# Antibody variants against a DUF1653 domain-containing protein

The target was a DUF1653 domain-containing protein from Spirochaetales.

Target sequence: MTKDHFLYLIEIQKPLEFSYNGKIYNMTYDKKENGELVIVFGKLYEGKRYDSVGQLLNTAKIENHFFKDMLDII

Starting Fv, numbered sequentially along each chain: VH: EVQLVQSGAEVKKPGASVKVSCKASGYTFTDYAIHWVRQAPGQGLEWIGGISIEVIDTIYRRKFQGRVTMTADTSTSTVYMELSSLRSEDTAVYYCARVSYRGAEYWGQGTLVTVSS VL: DVQVTQSPSSLSASVGDRVTITCRSSQSLSPDNLLGTLSWYLHKPGKAPQLLIYEFSNRASGVPDRFSGSGSGTDFTLTISSLQPEDFATYYCMQGSLRHSTFGQGTKVEIK

Predicted complex (target, then binder):
Amino acid sequence: MTKDHFLYLIEIQKPLEFSYNGKIYNMTYDKKENGELVIVFGKLYEGKRYDSVGQLLNTAKIENHFFKDMLDII
Amino acid sequence: EVQLVQSGAEVKKPGASVKVSCKASGYTFTDYAIHWVRQAPGQGLEWIGGISIEVIDTIYRRKFQGRVTMTADTSTSTVYMELSSLRSEDTAVYYCARVSYRGAEYWGQGTLVTVSS
Amino acid sequence: DVQVTQSPSSLSASVGDRVTITCRSSQSLSPDNLLGTLSWYLHKPGKAPQLLIYEFSNRASGVPDRFSGSGSGTDFTLTISSLQPEDFATYYCMQGSLRHSTFGQGTKVEIK
Repeated sequence: MTKDHFLYLIEIQKPLEFSYNGKIYNMTYDKKENGELVIVFGKLYEGKRYDSVGQLLNTAKIENHFFKDMLDII
Repeated sequence: EVQLVQSGAEVKKPGASVKVSCKASGYTFTDYAIHWVRQAPGQGLEWIGGISIEVIDTIYRRKFQGRVTMTADTSTSTVYMELSSLRSEDTAVYYCARVSYRGAEYWGQGTLVTVSS
Repeated sequence: DVQVTQSPSSLSASVGDRVTITCRSSQSLSPDNLLGTLSWYLHKPGKAPQLLIYEFSNRASGVPDRFSGSGSGTDFTLTISSLQPEDFATYYCMQGSLRHSTFGQGTKVEIK
């Protein structure tokens, strides 16, 4: 998917799920007590919390590949 | 080249409806949202709402909720904005714009809608 | 919803002047939050609006380097380092995302 499409899905808080090398990854959402968005991303049931979209795109990895470089395959 | 071409000027009476078209070309139509912005005489720019074609999602500024409908026809790469229950205050130039995470870089030429008795 | 307020509403300046326009957001905006950013537009009568600055400080394609955007948190600034005759226009800040937009009230820049 394009970066625009990906950012749009986060804005409407639509959950994502995809397979990579036989493993299921998902993206879900939570909120801090102050109402700010938290993104939960990783292997199913093993998601890491990210405090912003920028933190997710700059730091998240799947099998040592930056997730931001994999948007076109999901 | 990316182009957004709007339908021509309209003159309407109060209480009528207007439907403005915005035909997109030069890019993959479903990849970007289209927003609508107007400027009434002597006023600033006012966002009306937007449509995401790929997600099939619309959002309208609260002021226009219930009077505006945005639709898309993927077979013609065209977005429509319909505004109903027209008032003299709706007299404005209406613009469509293609929106990306880098802002609204491409705009239609504008459509003058005049509402008068 | 996020609101943005511009200052001043109008100004007069001479060719070559440094011009500064400010925009205040009702909520803090972060460069790391790509779901709502600040941008600047130029609008002349009879023409479509023109994007100048996106994502706080990035110049859009074809925009002269005399235009710059800066700021963080709630306070943002458009600067024109050396005003040119073609810069007579109304300038708008806009807070928005792929899903929604909110324009400031505009700042009319008049050449003395």

All structures and binding effects here were predicted rather than measured, and experiments might disagree.

## Design 1: heavy-chain Asp57Phe, light-chain Arg99Trp

Heavy-chain Asp57 hydrogen-bonded to target Tyr8, while light-chain Arg99 lay against target Tyr8, Glu11 and Ile12. Making both aromatic was predicted to be very harmful relative to the start. No reliable binding pose emerged. Phenylalanine cannot keep the hydrogen bond, and the two rings may have crowded target Tyr8.

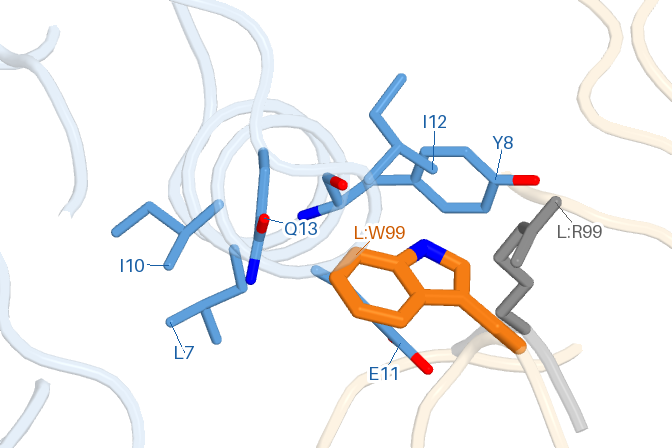
Light-chain Arg99Trp, overlaid on the earlier pose near target Tyr8, Glu11 and Ile12, with the old side chain gray, the new one orange and target residues blue. Dashes in these pictures mark polar contacts in a single prediction; the discussion ignores those that don't recur across predictions.

## Design 2: light-chain Leu34Ile and Leu98Tyr

Light-chain Leu34 touched target Val53, and light-chain Leu98 covered target Asp4, Leu7 and Tyr8. The design scored below the start. Its placement was uncertain, but earlier branching at 34 or a rigid ring at 98 may have fitted less well than leucine.

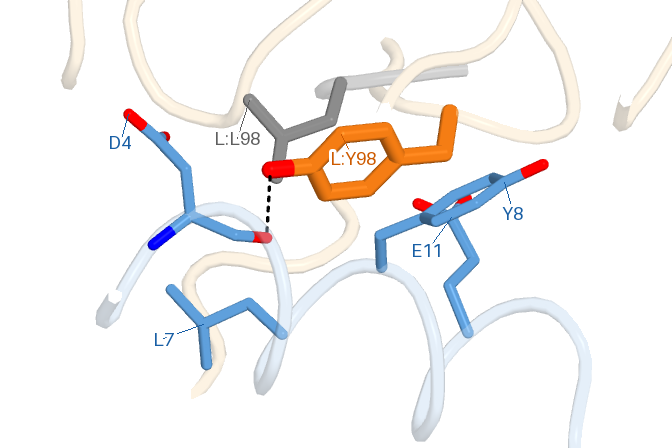
Light-chain Leu98Tyr with target Asp4, Leu7, Tyr8 and Glu11.

## Design 3: heavy-chain Tyr101Asp, light-chain Leu98Arg

Heavy-chain Tyr101 rested on target Lys3, Asp4 and Leu7, sharing the last two with light-chain Leu98. Introducing both charges was predicted to be severely damaging. The complex could not be modelled confidently. Burying charge beside target Leu7, or placing an acid near target Asp4, was plausibly costly.

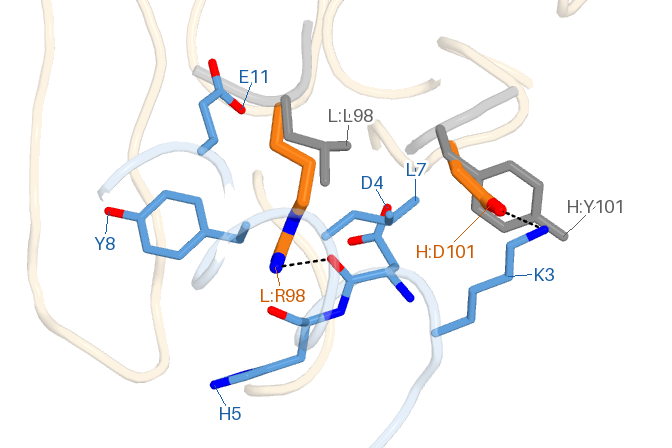
Heavy-chain Tyr101Asp and light-chain Leu98Arg around target Lys3, Asp4, Leu7 and Tyr8.

## Design 4: heavy-chain Val55Tyr, light-chain Gly36Thr

Heavy-chain Val55, in CDR-H2, touched target Tyr8; light-chain Gly36 had no lasting target contact. The pair was predicted to be helpful and was carried forward. Heavy-chain Tyr55 reached target Leu9 as well as Tyr8. Light-chain Thr36 stayed off the interface, although nearby Asp32 gained a hydrogen bond to target Ser52. Either broader coverage of the helix or a steadier CDR-L1 could explain the gain.

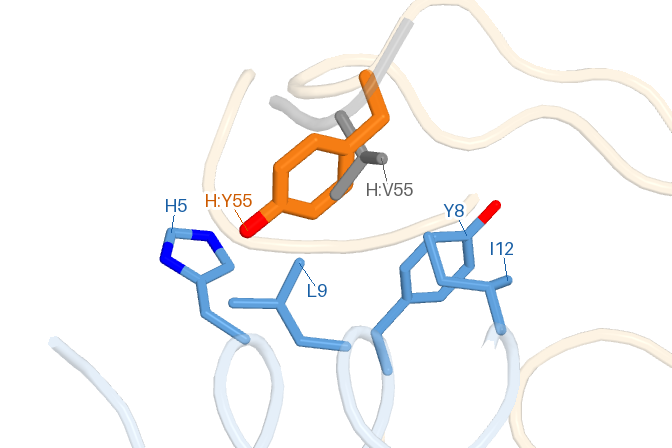
Heavy-chain Val55Tyr beside target His5, Tyr8, Leu9 and Ile12.

## Design 5: heavy-chain Glu54Ile and Asp57Ile

Heavy-chain Glu54 leaned on target His5, and heavy-chain Asp57 hydrogen-bonded to target Tyr8. With two isoleucines, the design scored below design 4, the best design so far. Ile54 kept its contact, but Ile57 only grazed the tyrosine, suggesting that this target residue favored a polar partner there.

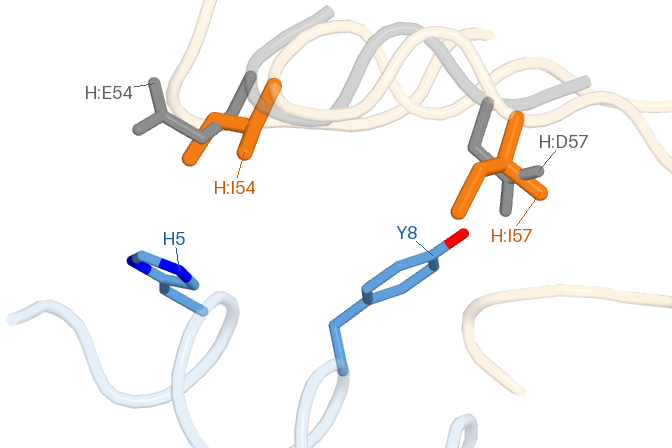
Heavy-chain Glu54Ile and Asp57Ile with target His5 and Tyr8.

## Design 6: light-chain Ser97His and Arg99Lys

In CDR-L3, Ser97 hydrogen-bonded to target Glu11, and Arg99 spanned target Tyr8, Glu11 and Ile12. The mutations were predicted to be very harmful. No dependable pose was found, even though lysine preserved the charge. Histidine may have been too bulky, or lysine a poor substitute for arginine's flat guanidinium group.

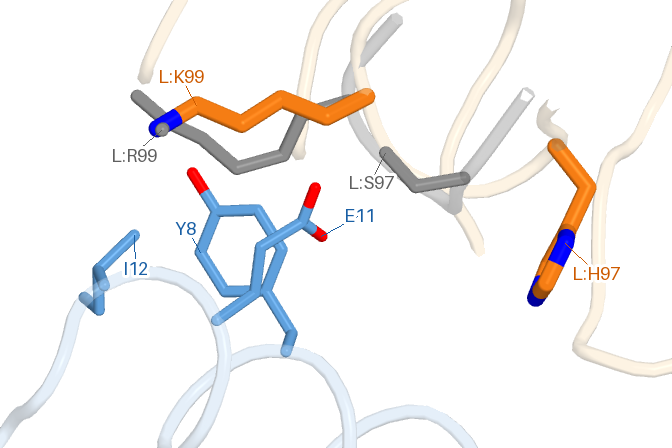
Light-chain Ser97His and Arg99Lys near target Tyr8, Glu11 and Ile12.

## Design 7: heavy-chain Tyr55Ile, light-chain Arg99Trp

Heavy-chain Tyr55 covered target Tyr8 and Leu9, and light-chain Arg99 also met Tyr8. This design scored far below the best design so far and could not be placed reliably. Tryptophan at 99 was shared with design 1, making it a suspect, though it was never tested alone.

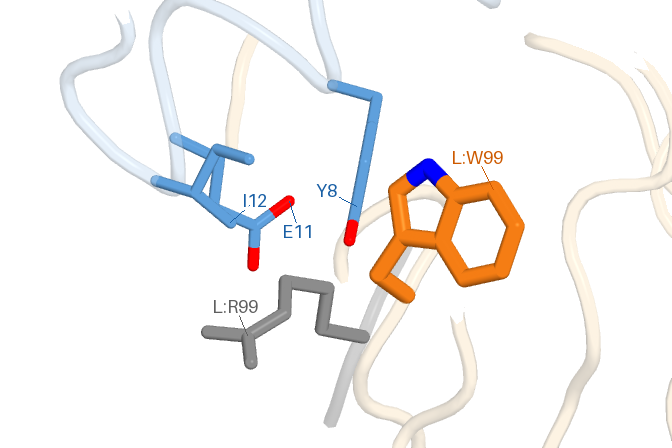
Light-chain Arg99Trp with target Tyr8, Glu11 and Ile12.

## Design 8: heavy-chain Ala33Pro, light-chain His100Ser

Heavy-chain Ala33 made no consistent target contact, and light-chain His100 only brushed target Glu11. The mutations were predicted to be advantageous, and both were kept. Neither new residue added contacts, but heavy-chain Asp31 gained a hydrogen bond to target His5, while light-chain Leu35 lost touch with target Glu11. The benefit was probably indirect, perhaps through proline restricting the shape of CDR-H1.

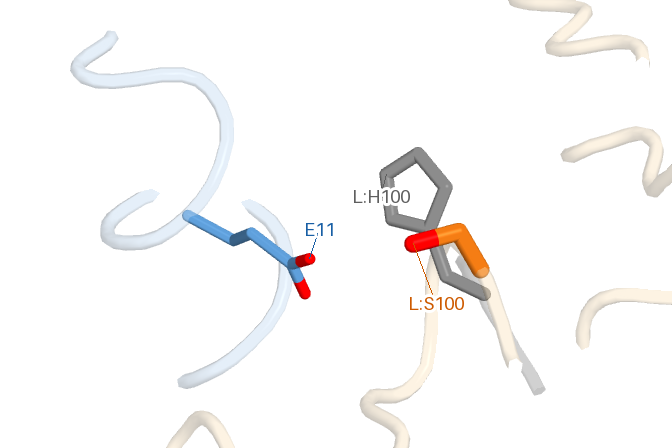
Light-chain His100Ser beside target Glu11.

## Design 9: heavy-chain Tyr101Lys, light-chain Ser100Gly

Heavy-chain Tyr101 lay on target Lys3 and Leu7, its backbone hydrogen-bonded to target Asp4; light-chain Ser100 skimmed target Glu11. Against design 8, the pair was predicted to be highly damaging. The antibody adopted another pose, with Lys101 forming a salt bridge to target Glu36 and Gly100 making no stable contact. A positive charge near target Lys3 may have disfavored the original arrangement.

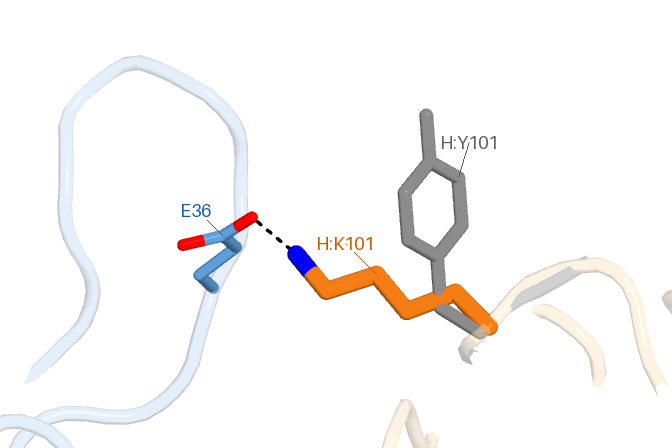
Heavy-chain Tyr101Lys and target Glu36, with the old binder overlaid on the new pose.

## Design 10: heavy-chain Asp31Phe, light-chain Leu34Ile

Heavy-chain Asp31 hydrogen-bonded to target His5, and light-chain Leu34 sat against target Val53 and Gly54. The result scored far below the best design so far. Phe31 found no regular partner, Ile34 shifted to target Leu7 and Val53, and heavy-chain Asp57 stopped packing against target Tyr8. An exposed hydrophobic ring or the altered CDR-L1 fit may have been responsible.

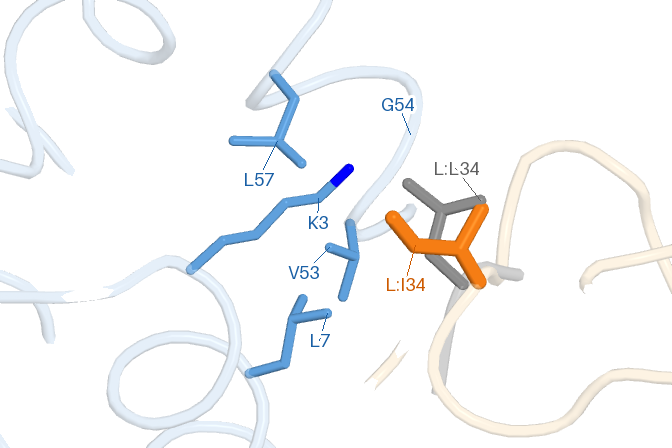
Light-chain Leu34Ile among target Leu7, Val53 and Gly54.

## Design 11: heavy-chain Ser52Ala, light-chain Ser101Gly

Heavy-chain Ser52 touched target Tyr8, whereas light-chain Ser101 lay outside the interface. Trimming both was predicted to be harmful. Ala52 kept its contact, but heavy-chain Asp31 and Glu54 lost theirs with target His5. The serine hydroxyl at 52 may have helped organize the neighboring loops.

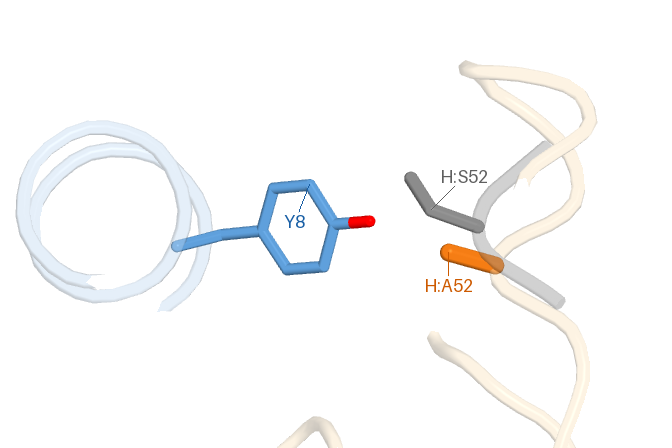
Heavy-chain Ser52Ala next to target Tyr8.

## Design 12: heavy-chain Ser100Asp, light-chain Ser97Arg

Heavy-chain Ser100 scarcely reached target Asp4, and light-chain Ser97 hydrogen-bonded to target Glu11. Replacing them was predicted to be severely damaging, and no convincing pose resulted. The new aspartate may have repelled target Asp4, while arginine, despite its complementary charge, may have been too large, like histidine earlier.

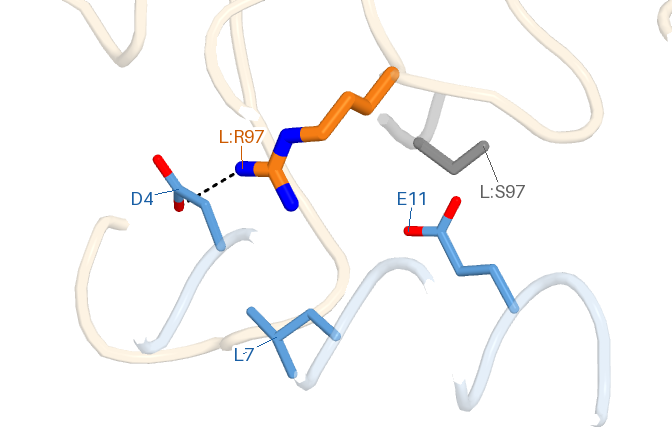
Light-chain Ser97Arg with target Asp4, Leu7 and Glu11.

## Design 13: heavy-chain Ser52Gly, light-chain Arg99Leu

Both original residues touched target Tyr8, with the arginine extending to target Glu11 and Ile12. The design scored below the best design so far. Leu99 gained a backbone hydrogen bond to target Glu11 but missed Ile12, and Gly52 hardly met target Tyr8. Heavy-chain Tyr55 traded target Leu9 for Lys14, so a looser CDR-H2 may have contributed alongside leucine's shorter reach.

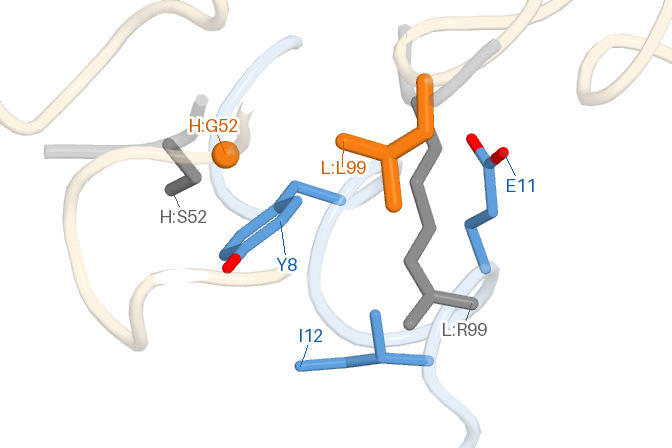
Light-chain Arg99Leu and heavy-chain Ser52Gly around target Tyr8, Glu11 and Ile12.

## Design 14: heavy-chain Tyr55Phe and Tyr101Asn

Heavy-chain Tyr55 contacted target Tyr8 and Leu9, and heavy-chain Tyr101 covered target Lys3 and Leu7. The pair was predicted to be tolerated, scoring about level with design 8, which was retained. Phe55 additionally reached target His5 and Ile12. Asn101 exchanged the tyrosine's packing for contact and an extra hydrogen bond with target Asp4. Gains and losses may have cancelled.

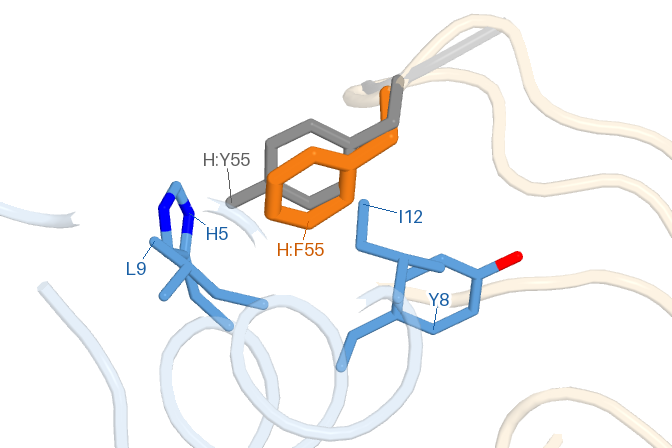
Heavy-chain Tyr55Phe with target His5, Tyr8, Leu9 and Ile12.

## Design 15: heavy-chain Tyr55Glu, light-chain Leu34Val

These mutations replaced the ring over target Tyr8 and Leu9 and shortened the leucine at target Val53 and Gly54. They were predicted to be harmful. Yet Glu55 kept its packing, hydrogen-bonded to target His5 and formed a salt bridge with target Lys14, while Val34 met target Leu7, Val53 and Leu57. The contacts did not explain the decline; stripping water from glutamate was one possible cost.

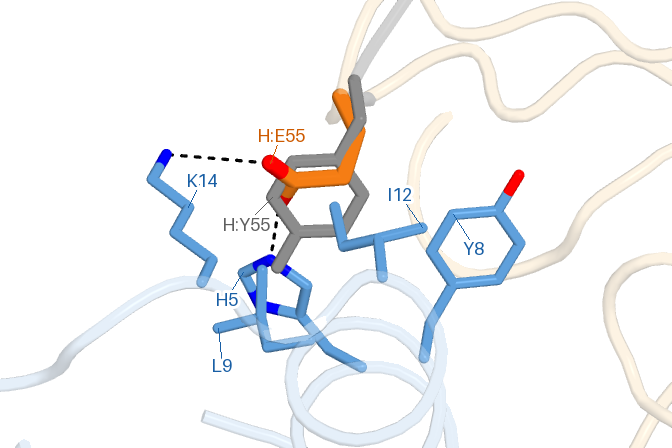
Heavy-chain Tyr55Glu near target His5, Tyr8, Leu9 and Lys14.

## Design 16: heavy-chain Ser52Leu, light-chain Asp32Asn

Heavy-chain Ser52 adjoined target Tyr8, and light-chain Asp32 hydrogen-bonded to target Ser52 and, backbone to backbone, target Gly54. This combination scored far below the best design so far. Asn32 kept only the backbone bond. Leu52 still touched target Tyr8, but heavy-chain Asp31, Tyr32 and Glu54 lost contacts with target Asp4 or His5, suggesting that its bulk displaced neighboring residues.

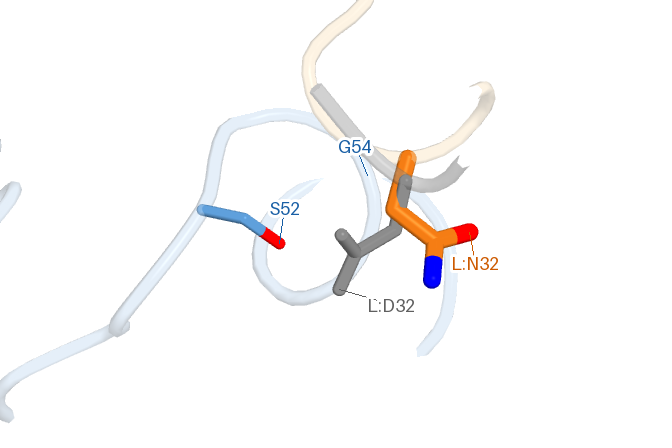
Light-chain Asp32Asn with target Ser52 and Gly54.

## Design 17: heavy-chain Tyr101His, light-chain Ser101Gly

Heavy-chain Tyr101 touched target Lys3 and Leu7 and bonded to target Asp4 through its backbone; light-chain Ser101 had no persistent target contact. The mutations were predicted to be advantageous and were kept. His101 preserved those interactions and added packing and a hydrogen bond with target Asp4, while Gly101 remained off the interface. Heavy-chain Pro33 now touched target Tyr8, and heavy-chain Thr30 and Tyr55 replaced Asp31 as hydrogen-bond partners of target His5. Histidine plausibly combined tyrosine's packing with asparagine's polarity, although the glycine may also have contributed.

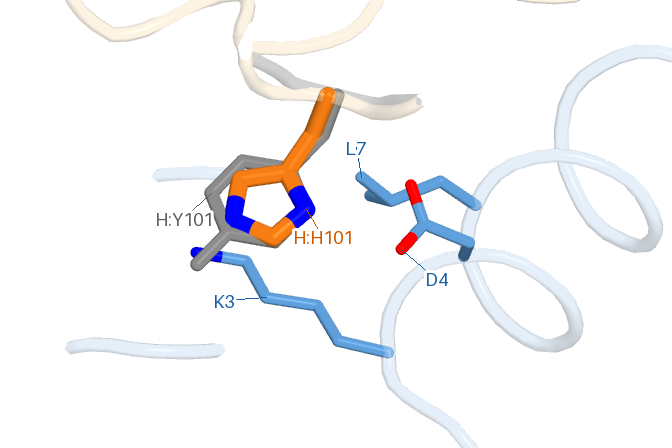
Heavy-chain Tyr101His beside target Lys3, Asp4 and Leu7.

## The final design

Design 17 was the best overall, scoring far above the start with a confidently predicted interface. It carried heavy-chain Ala33Pro, Val55Tyr and Tyr101His, and light-chain Gly36Thr, His100Ser and Ser101Gly.

Final sequence: VH: EVQLVQSGAEVKKPGASVKVSCKASGYTFTDYPIHWVRQAPGQGLEWIGGISIEYIDTIYRRKFQGRVTMTADTSTSTVYMELSSLRSEDTAVYYCARVSHRGAEYWGQGTLVTVSS VL: DVQVTQSPSSLSASVGDRVTITCRSSQSLSPDNLLTTLSWYLHKPGKAPQLLIYEFSNRASGVPDRFSGSGSGTDFTLTISSLQPEDFATYYCMQGSLRSGTFGQGTKVEIK

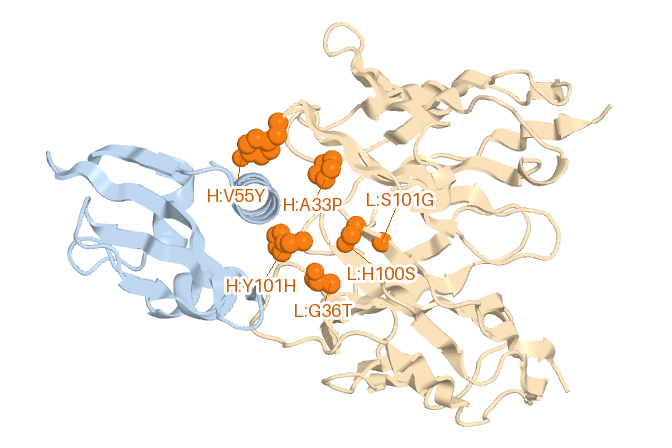
The final complex, with the target pale blue, the binder pale orange and side chains that differ from the start as orange spheres.

## What this target wants from a binder

The predictions favored surrounding the target's first helix, especially Tyr8. On the heavy chain, that meant serine at 52, an aromatic ring at 55, a hydrogen-bonding aspartate at 57, and a compact polar ring at 101 facing target Asp4. On the light chain, they favored a small hydrogen-bond donor at 97 for target Glu11, leucine at 98 and arginine at 99. Light-chain Asp32, Leu34 and Leu35 held a second patch, around target Ser52 to Gly54.

The predictions disfavored designs with bulk at heavy-chain 52 or light-chain 97, hydrophobic residues at heavy-chain 57, aspartate or lysine at heavy-chain 101, beta-branching at light-chain 34, or replacements for light-chain Leu98 and Arg99. Because mutations came in pairs, these preferences for single positions remain inferences.